User: The target is the bacterial ribonuclease P protein component.

Target sequence: MLHTTALTLNKEFKRAYYRGRNTATPLVVVYAVKNRMGCNRLGLTASRKIGKAVQRNRARRIMKEAYRLLEGEFPVGWDFVLVARTRTVHASTNDLIRALRQANRRLFQKS

Starting minibinder sequence: SMDDLYQIIADVHAAIEEGRVKGLAKRAANLLIKWMEKNGYSKKDVKRAKKILKVFVKNFNKLVGAGASAEAKKKEFKKAARKVFGDDD

The two are predicted to dock like this:
């Protein structure tokens, strides 16, 4: 990771959900909220709706990998929360990269 | 668990963005109340949440009927969620 650390505290997740902007793709829901840190933070959510622990861990892992590969395309100074959907478990990393690029355009490109 | 709550919130936001809004507010309210009951909220807190969520359902359905933007509908839901879960810190 170039400039992203883990988002770990419940209050940090809450801030993204309640105050951030959001968009949904079939593979992931993305929340983004501005921080004051000059770096990014990344949170990953995979609830019991996704499946058992193995499936939830896989979903978190592939979302994290896709973010890592796209990190330089996201704005700096933002907290992100990625929320797995049921299809996330069976997605390729390339599918998630495309989904995250679409989410990036929706969240940050105004026209 | 908190992950389950956040999943409910994310599913609502996704449904709004995907245009799946018919009956959504009532279903969301019911899921949030059930989550509170399973997660140790008192009967008094649940009763207060039900009052807040009744108002949310009315306002959200009014926005749906008026053809309001996804942003407006998301804003209404965020307002209700903040009121119910006491983000007063």
């Amino acid at each position: 990771m170039l400039h992203t650390t883990a988002l770990t505290l419940n209050k940090e997740f809450k801030r993204a959900y309640y105050r951030g902007r959001n968009t949904a793709t079939p593979l992931v829901v993305v929340y983004a909220v501005k921080n004051r840190m000059g770096c990014n933070r990344l949170g990953l959510t995979a609830s019991r709706k996704i499946g058992k622990a193995v499936q939830r861990n896989r979903a978190r892992r592939i979302m994290k990998e896709a973010y890592r590969l796209l990190e330089g395309e996201f704005p700096v100074g933002w907290d992100f929360v990625l929320v797995a959907r049921t299809r996330t478990v069976h997605a390729s990393t390339n599918d998630l990269i495309r989904a995250l690029r679409q989410a990036n355009r929706r969240l940050f490109q105004k026209s | 668990s908190m992950d389950d709550l956040y999943q409910i919130i994310a599913d609502v936001h996704a449904a709004i963005e995907e245009g799946r809004v018919k009956g959504l507010a009532k279903r969301a309210a019911n899921l949030l109340i059930k989550w509170m009951e399973k997660n140790g909220y008192s009967k008094k807190d649940v009763k207060r949440a039900k009052k807040i969520l009744k108002v949310f359902v009315k306002n959200f359905n009014k926005l749906v009927g008026a053809g309001a933007s996804a942003e407006a509908k998301k804003k209404e839901f965020k307002k209700a969620a903040r009121k119910v879960f006491g983000d007063d810190d």

The structures and binding outcomes here are all computed, and none is measured.

The first trial puts methionine in place of the binder's Gln7, which hydrogen-bonds to target Ser47 and lies against Ser47 and Lys49. Is predicted binding stronger or weaker?

Expert: Neither; about equal. Met7 still touches target Ser47, but the hydrogen bond goes, as does binder Asp11's salt bridge to target Lys49. A new bridge from binder Asp3 to target Arg60 may compensate. The start remains the running best.

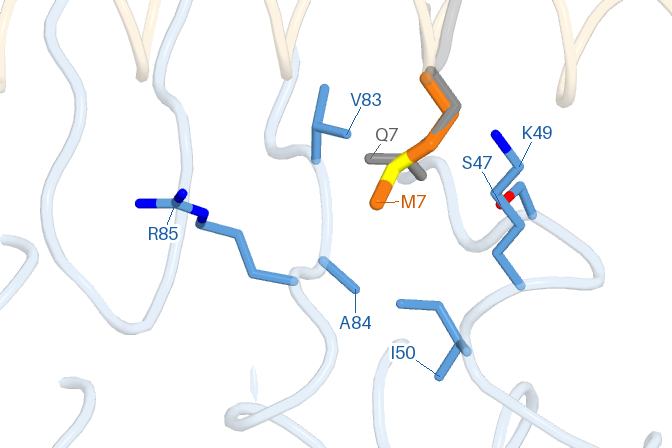
Methionine (orange) in place of binder Gln7 (gray), with target residues in blue, including Ser47 and Lys49. In every panel, a dashed line is a polar contact in that particular model; the text follows the consensus of the predictions, so the two can differ.

User: Binder Glu18 forms a salt bridge with target Arg85. Would arginine in its place give me a better binder?

Expert: No, a worse one is predicted. Arg18 sets a positive charge beside target Arg85, probably turning attraction into repulsion. Binder Tyr6 also loses its hydrogen bond to target Asn10.

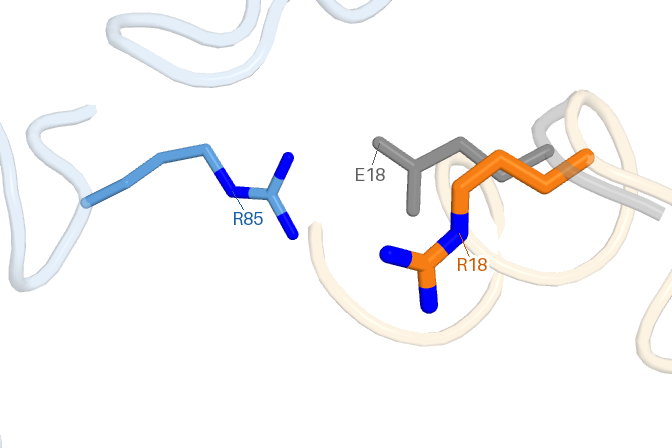
Arginine in place of binder Glu18, with target Arg85.

User: Binder Ala14 only grazes target Ala24, Val29 and Arg85. I wonder whether methionine there makes a weaker binder.

Expert: Yes, a weaker one in the predictions. Met14 presses against target Ala24 and Arg85, while binder Ala10 loses contact with target Val29. The extra bulk may keep the first helix from seating closely.

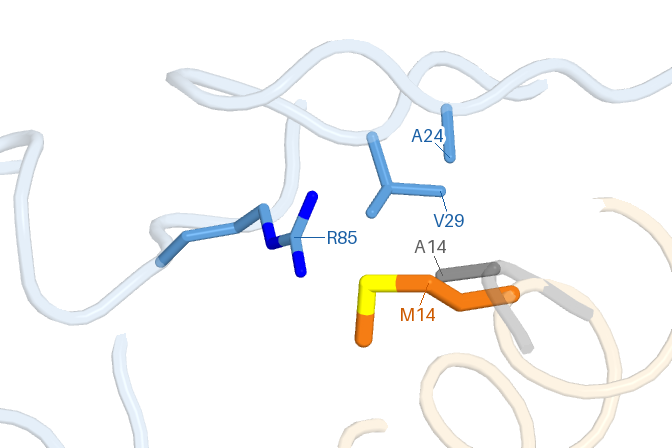
Methionine in place of binder Ala14, with target Ala24, Val29 and Arg85.

User: Binder Glu17 hydrogen-bonds to target Thr23 and the Ala24 backbone, and pairs with target Arg106. Tell me what tryptophan in its place does to affinity.

Expert: It lowers predicted affinity. Trp17 lies along target Asn22, Thr23 and Ala24 and hydrogen-bonds to Asn22. That added surface apparently cannot repay the loss of the salt bridge and the original hydrogen bonds.

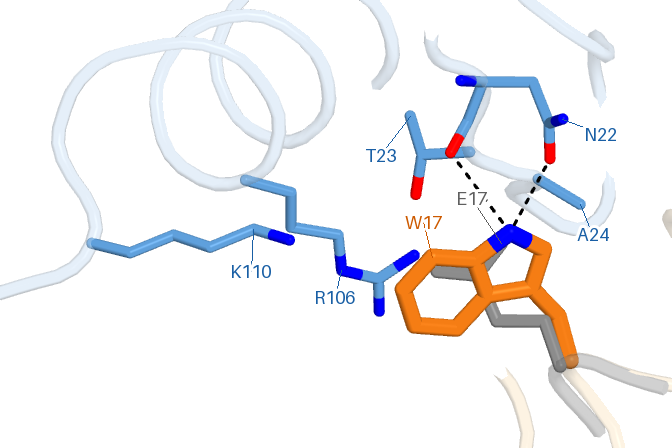
Tryptophan in place of binder Glu17, with target Asn22, Thr23, Ala24 and Arg106.

User: Take aspartate in place of binder Glu18, the partner of target Arg85. Which word fits its binding, stronger or weaker?

Expert: Weaker, as modelled. Asp18 makes no lasting target contact, and binder Glu17 loses its bridge to target Arg106. Aspartate keeps the charge but is a carbon shorter, so it probably lacks the reach.

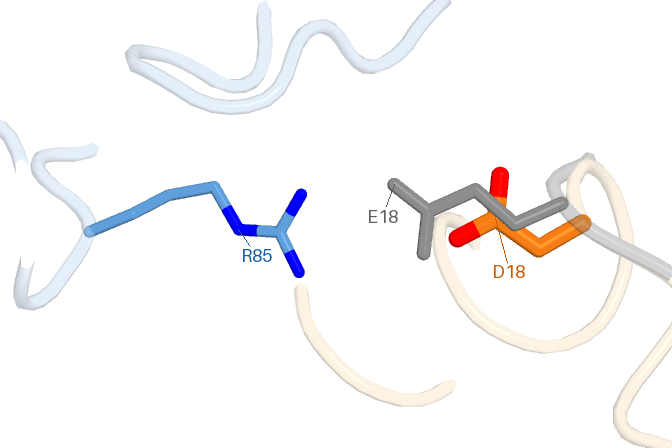
Aspartate in place of binder Glu18, with target Arg85.

User: Binder Ala10 nestles against Val29, Tyr31 and Val83 on the target's strands. Would ordering glycine there get me a better binder?

Expert: No, expect a worse one. The Gly10 backbone hydrogen-bonds to target Tyr31, and polar contacts appear elsewhere, but the methyl group's packing is gone. That nonpolar fit likely matters, and glycine may also loosen the helix.

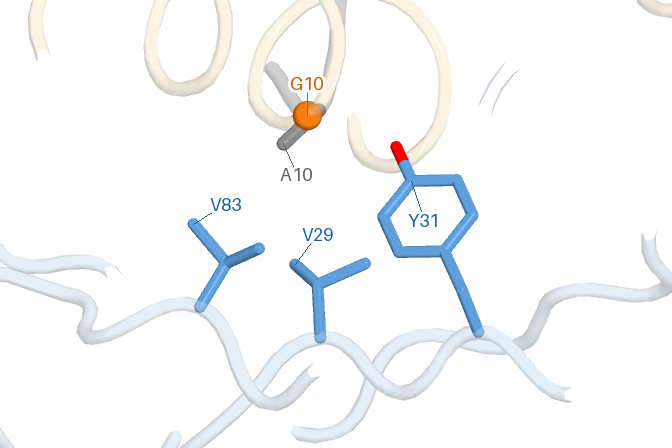
Glycine in place of binder Ala10, with target Val29, Tyr31 and Val83.

User: Ala81, on the binder's fourth helix, scarcely reaches target Tyr18. Can you tell me if leucine in its place weakens binding?

Expert: Predicted binding is stronger, in fact. Leu81 rests against target Tyr18, and binder Ile9 now meets target Tyr17. Covering these aromatic side chains probably outweighs losing binder Asp3's contact with target Thr45 and binder Tyr6's hydrogen bond to target Asn10. This becomes the running best, and Leu81 is carried forward.

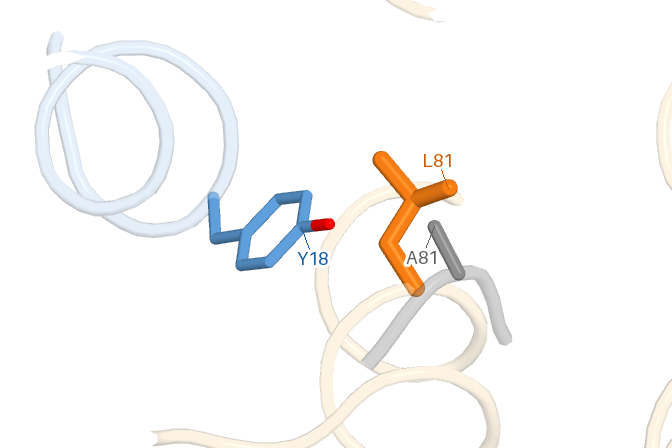
Leucine in place of binder Ala81, with target Tyr18.

User: Binder Met2 now just brushes target Asn10 and Lys14. Tell me how threonine there affects affinity.

Expert: It leaves computed affinity about unchanged. Thr2 only skims target Asn10, suggesting that this position contributes little. Binder Tyr6 regains its hydrogen bond to that asparagine without evident benefit. Met2 stays.

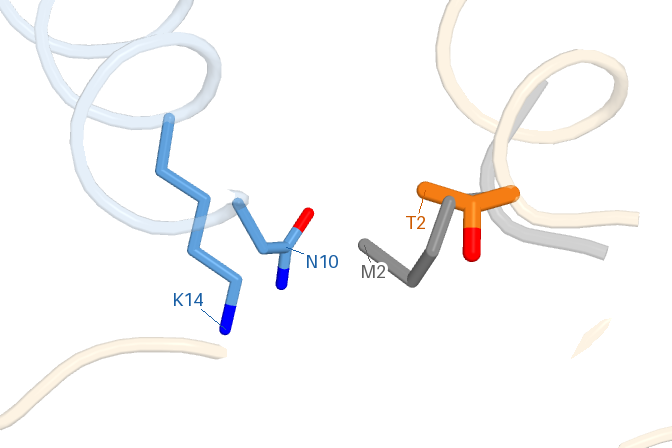
Threonine in place of binder Met2, with target Asn10 and Lys14.

User: Next is arginine in place of binder Ala14, which lightly touches target Ala24, Val29 and Arg85. Stronger or weaker?

Expert: Far weaker, by prediction. Arg14 lies against target Ala24 and Arg85, bringing its charge near target Lys49 and Arg85, and binder Glu18 loses its salt bridge. As with methionine, bulk seems unwelcome here, and repulsion likely adds to the cost.

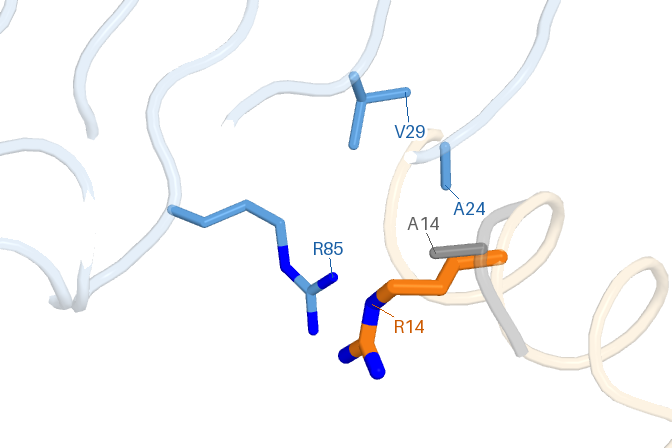
Arginine in place of binder Ala14, with target Ala24, Val29 and Arg85.

User: Binder Glu18 still pairs with target Arg85. With Leu81 in the binder, would aspartate in place of Glu18 be a better design to order?

Expert: No, it is predicted to be far worse. Asp18 again finds no steady partner. Seeing this in both backgrounds supports the idea that the bridge needs glutamate's length, though the contacts don't explain why the drop is larger here.

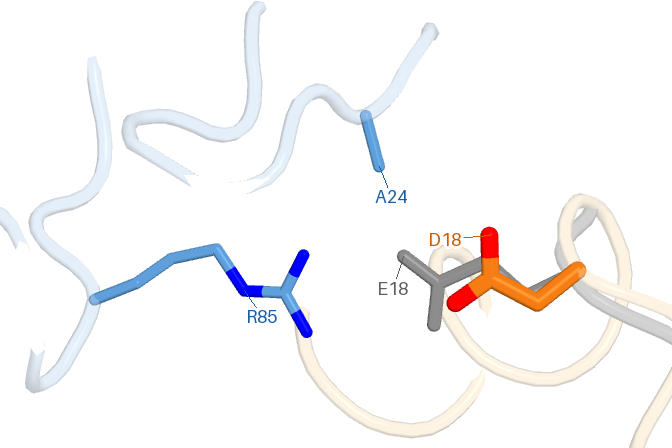
Aspartate in place of binder Glu18, with target Ala24 and Arg85.

User: I wonder whether binding weakens with aspartate in place of binder Met2, which hardly contacts target Asn10 and Lys14.

Expert: It is no weaker, just equivalent as modelled. Binder Asp2 and Tyr6 both gain hydrogen bonds to target Asn10. At the edge of an interface, such bonds may merely replace those with water. The running best is unchanged.

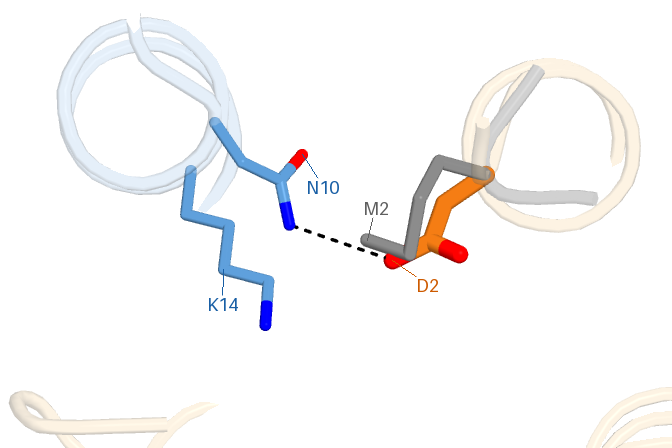
Aspartate in place of binder Met2, with target Asn10 and Lys14.

User: Binder Lys78 leans on target Tyr18 and hydrogen-bonds to the backbone of target Gly20. What does glutamine in its place do to affinity?

Expert: It raises predicted affinity. Gln78 hydrogen-bonds to the target backbone at both Tyr17 and Gly20, and lies against Tyr18 and Arg19. Binder Ile9 gains contact with target Tyr18, though binder Ala10 loses its hold on target Tyr31. The neutral amide can both donate and accept hydrogen bonds, and probably suits this basic stretch better than a positive charge. Gln78 joins Leu81 in the running best.

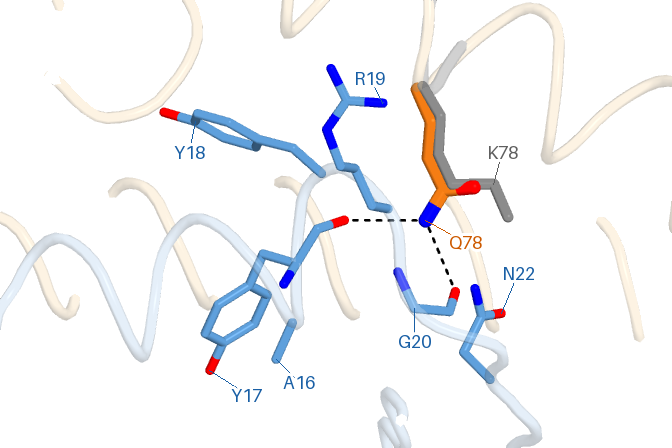
Glutamine in place of binder Lys78, with target Tyr17, Tyr18, Arg19 and Gly20.

User: Asp87, in the binder's tail, now forms a salt bridge with target Arg19. With alanine there, is binding stronger or weaker?

Expert: Neither; the predictions are about equal. Ala87 has no stable target contact, so the bridge seems dispensable, perhaps because the tail is mobile. Asp87 stays.

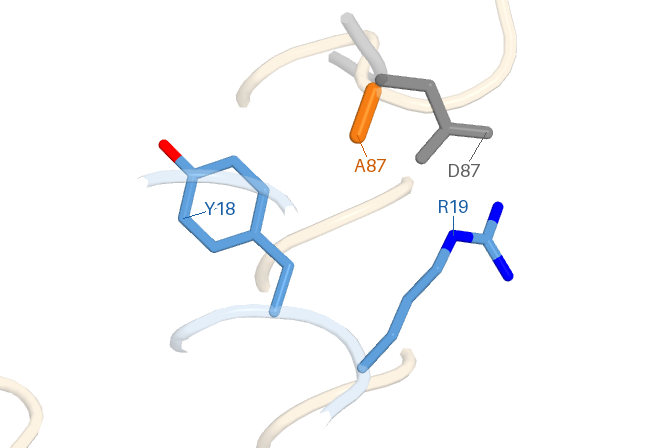
Alanine in place of binder Asp87, with target Tyr18 and Arg19.

User: Binder Tyr6 hydrogen-bonds to target Asn10 and sits against target Phe13 and Tyr17. Would phenylalanine in its place give me a better binder?

Expert: No, an equivalent one is expected. Phe6 keeps both aromatic neighbours and adds target Lys14, while binder Arg82 stops packing against target Tyr18. The ring probably matters more than the hydroxyl. Tyr6 is retained.

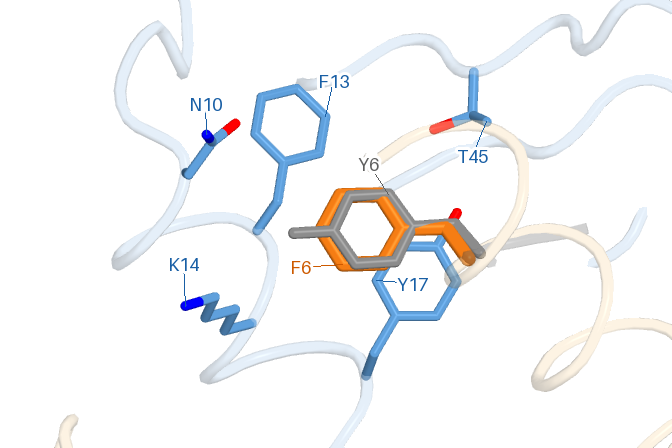
Phenylalanine in place of binder Tyr6, with target Asn10, Phe13, Lys14 and Tyr17.

User: Binder Ile9 touches target Tyr17 and Tyr18. Might methionine in its place make a weaker binder?

Expert: Yes, it is computed to be weaker. Met9 touches both tyrosines, and the binder backbone at positions 9 and 10 gains hydrogen bonds to target Tyr31, but binder Gln78 loses contact with target Arg19. The contacts don't clearly explain the drop; the stiffer, branched isoleucine may simply fit better.

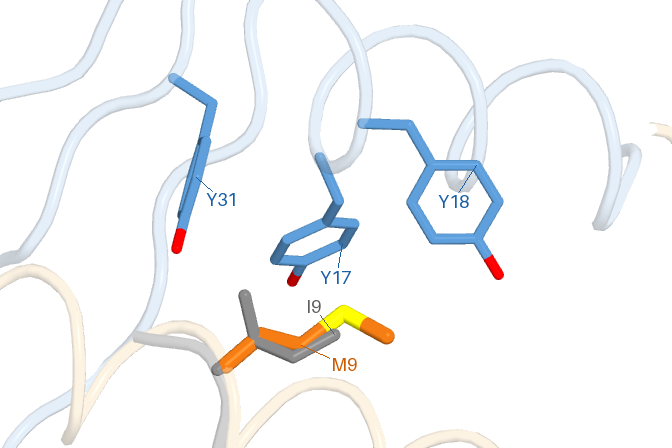
Methionine in place of binder Ile9, with target Tyr17, Tyr18 and Tyr31.

User: Tell me what happens to affinity with isoleucine in place of binder Asp87, the salt-bridge partner of target Arg19.

Expert: Predicted affinity stays about the same. Ile87 trades the bridge for contact with target Tyr18, and binder Tyr6 picks up target Lys14. Together with the alanine trial, this suggests a tolerant position. The substitution is not kept.

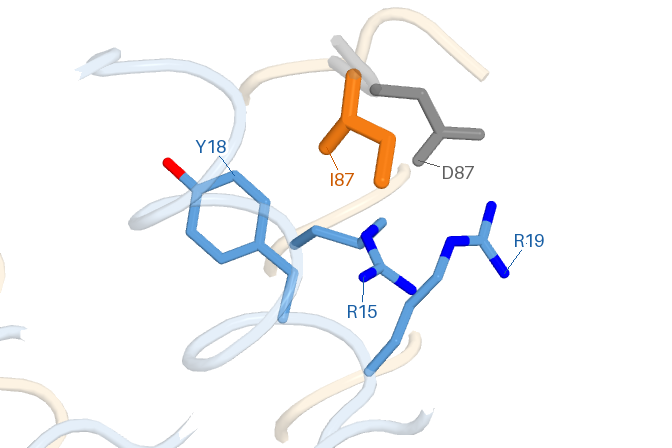
Isoleucine in place of binder Asp87, with target Arg15, Tyr18 and Arg19.

User: Binder Asp4 forms a salt bridge with target Arg48. Pick the word for binding with glutamate in its place: stronger or weaker?

Expert: Neither; it is modelled as about equal. Glu4 only grazes target Arg48, binder Asp3 leaves target Ser47, and binder Met2 settles against target Asn10. This bridge appears to matter less than the one made by binder Glu18. The running best stands.

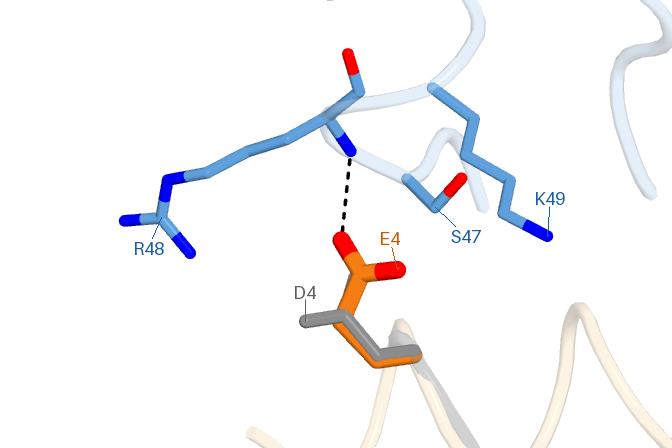
Glutamate in place of binder Asp4, with target Ser47, Arg48 and Lys49.

User: Which design is best overall?

Expert: The one with leucine in place of Ala81 and glutamine in place of Lys78, which is predicted to bind far better than the start, with a confidently modelled interface.

Its sequence: SMDDLYQIIADVHAAIEEGRVKGLAKRAANLLIKWMEKNGYSKKDVKRAKKILKVFVKNFNKLVGAGASAEAKKKEFQKALRKVFGDDD

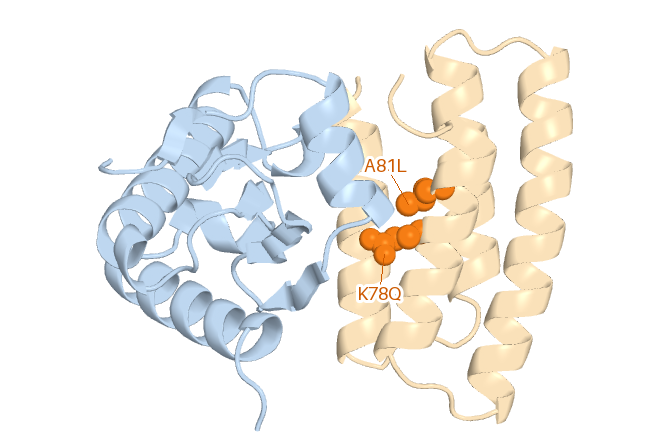
The whole final complex, with the target pale blue, the binder pale orange, and binder Gln78 and Leu81 as orange spheres.

User: What does this target want from a binder?

Expert: On the binder's first helix, the predictions favor a close nonpolar fit: alanine at 10 against target Val29 and Val83, a small alanine at 14, and isoleucine at 9 against target Tyr17 and Tyr18. Either tyrosine or phenylalanine serves at 6, beside target Phe13 and Tyr17. They also favor glutamates at 17 and 18, reaching target Arg106 and Arg85.

On the fourth helix, they favor leucine at 81 to cover target Tyr18, and glutamine at 78 to hydrogen-bond with the neighbouring target backbone. Binder positions 2, 4, 7 and 87 tolerate the substitutions tried, so not every salt bridge or hydrogen bond appears to carry weight.

The predictions argue against positive charge at binder positions 14 and 18, bulk at 14, a shorter acid at 18, tryptophan at 17, glycine at 10 and methionine at 9.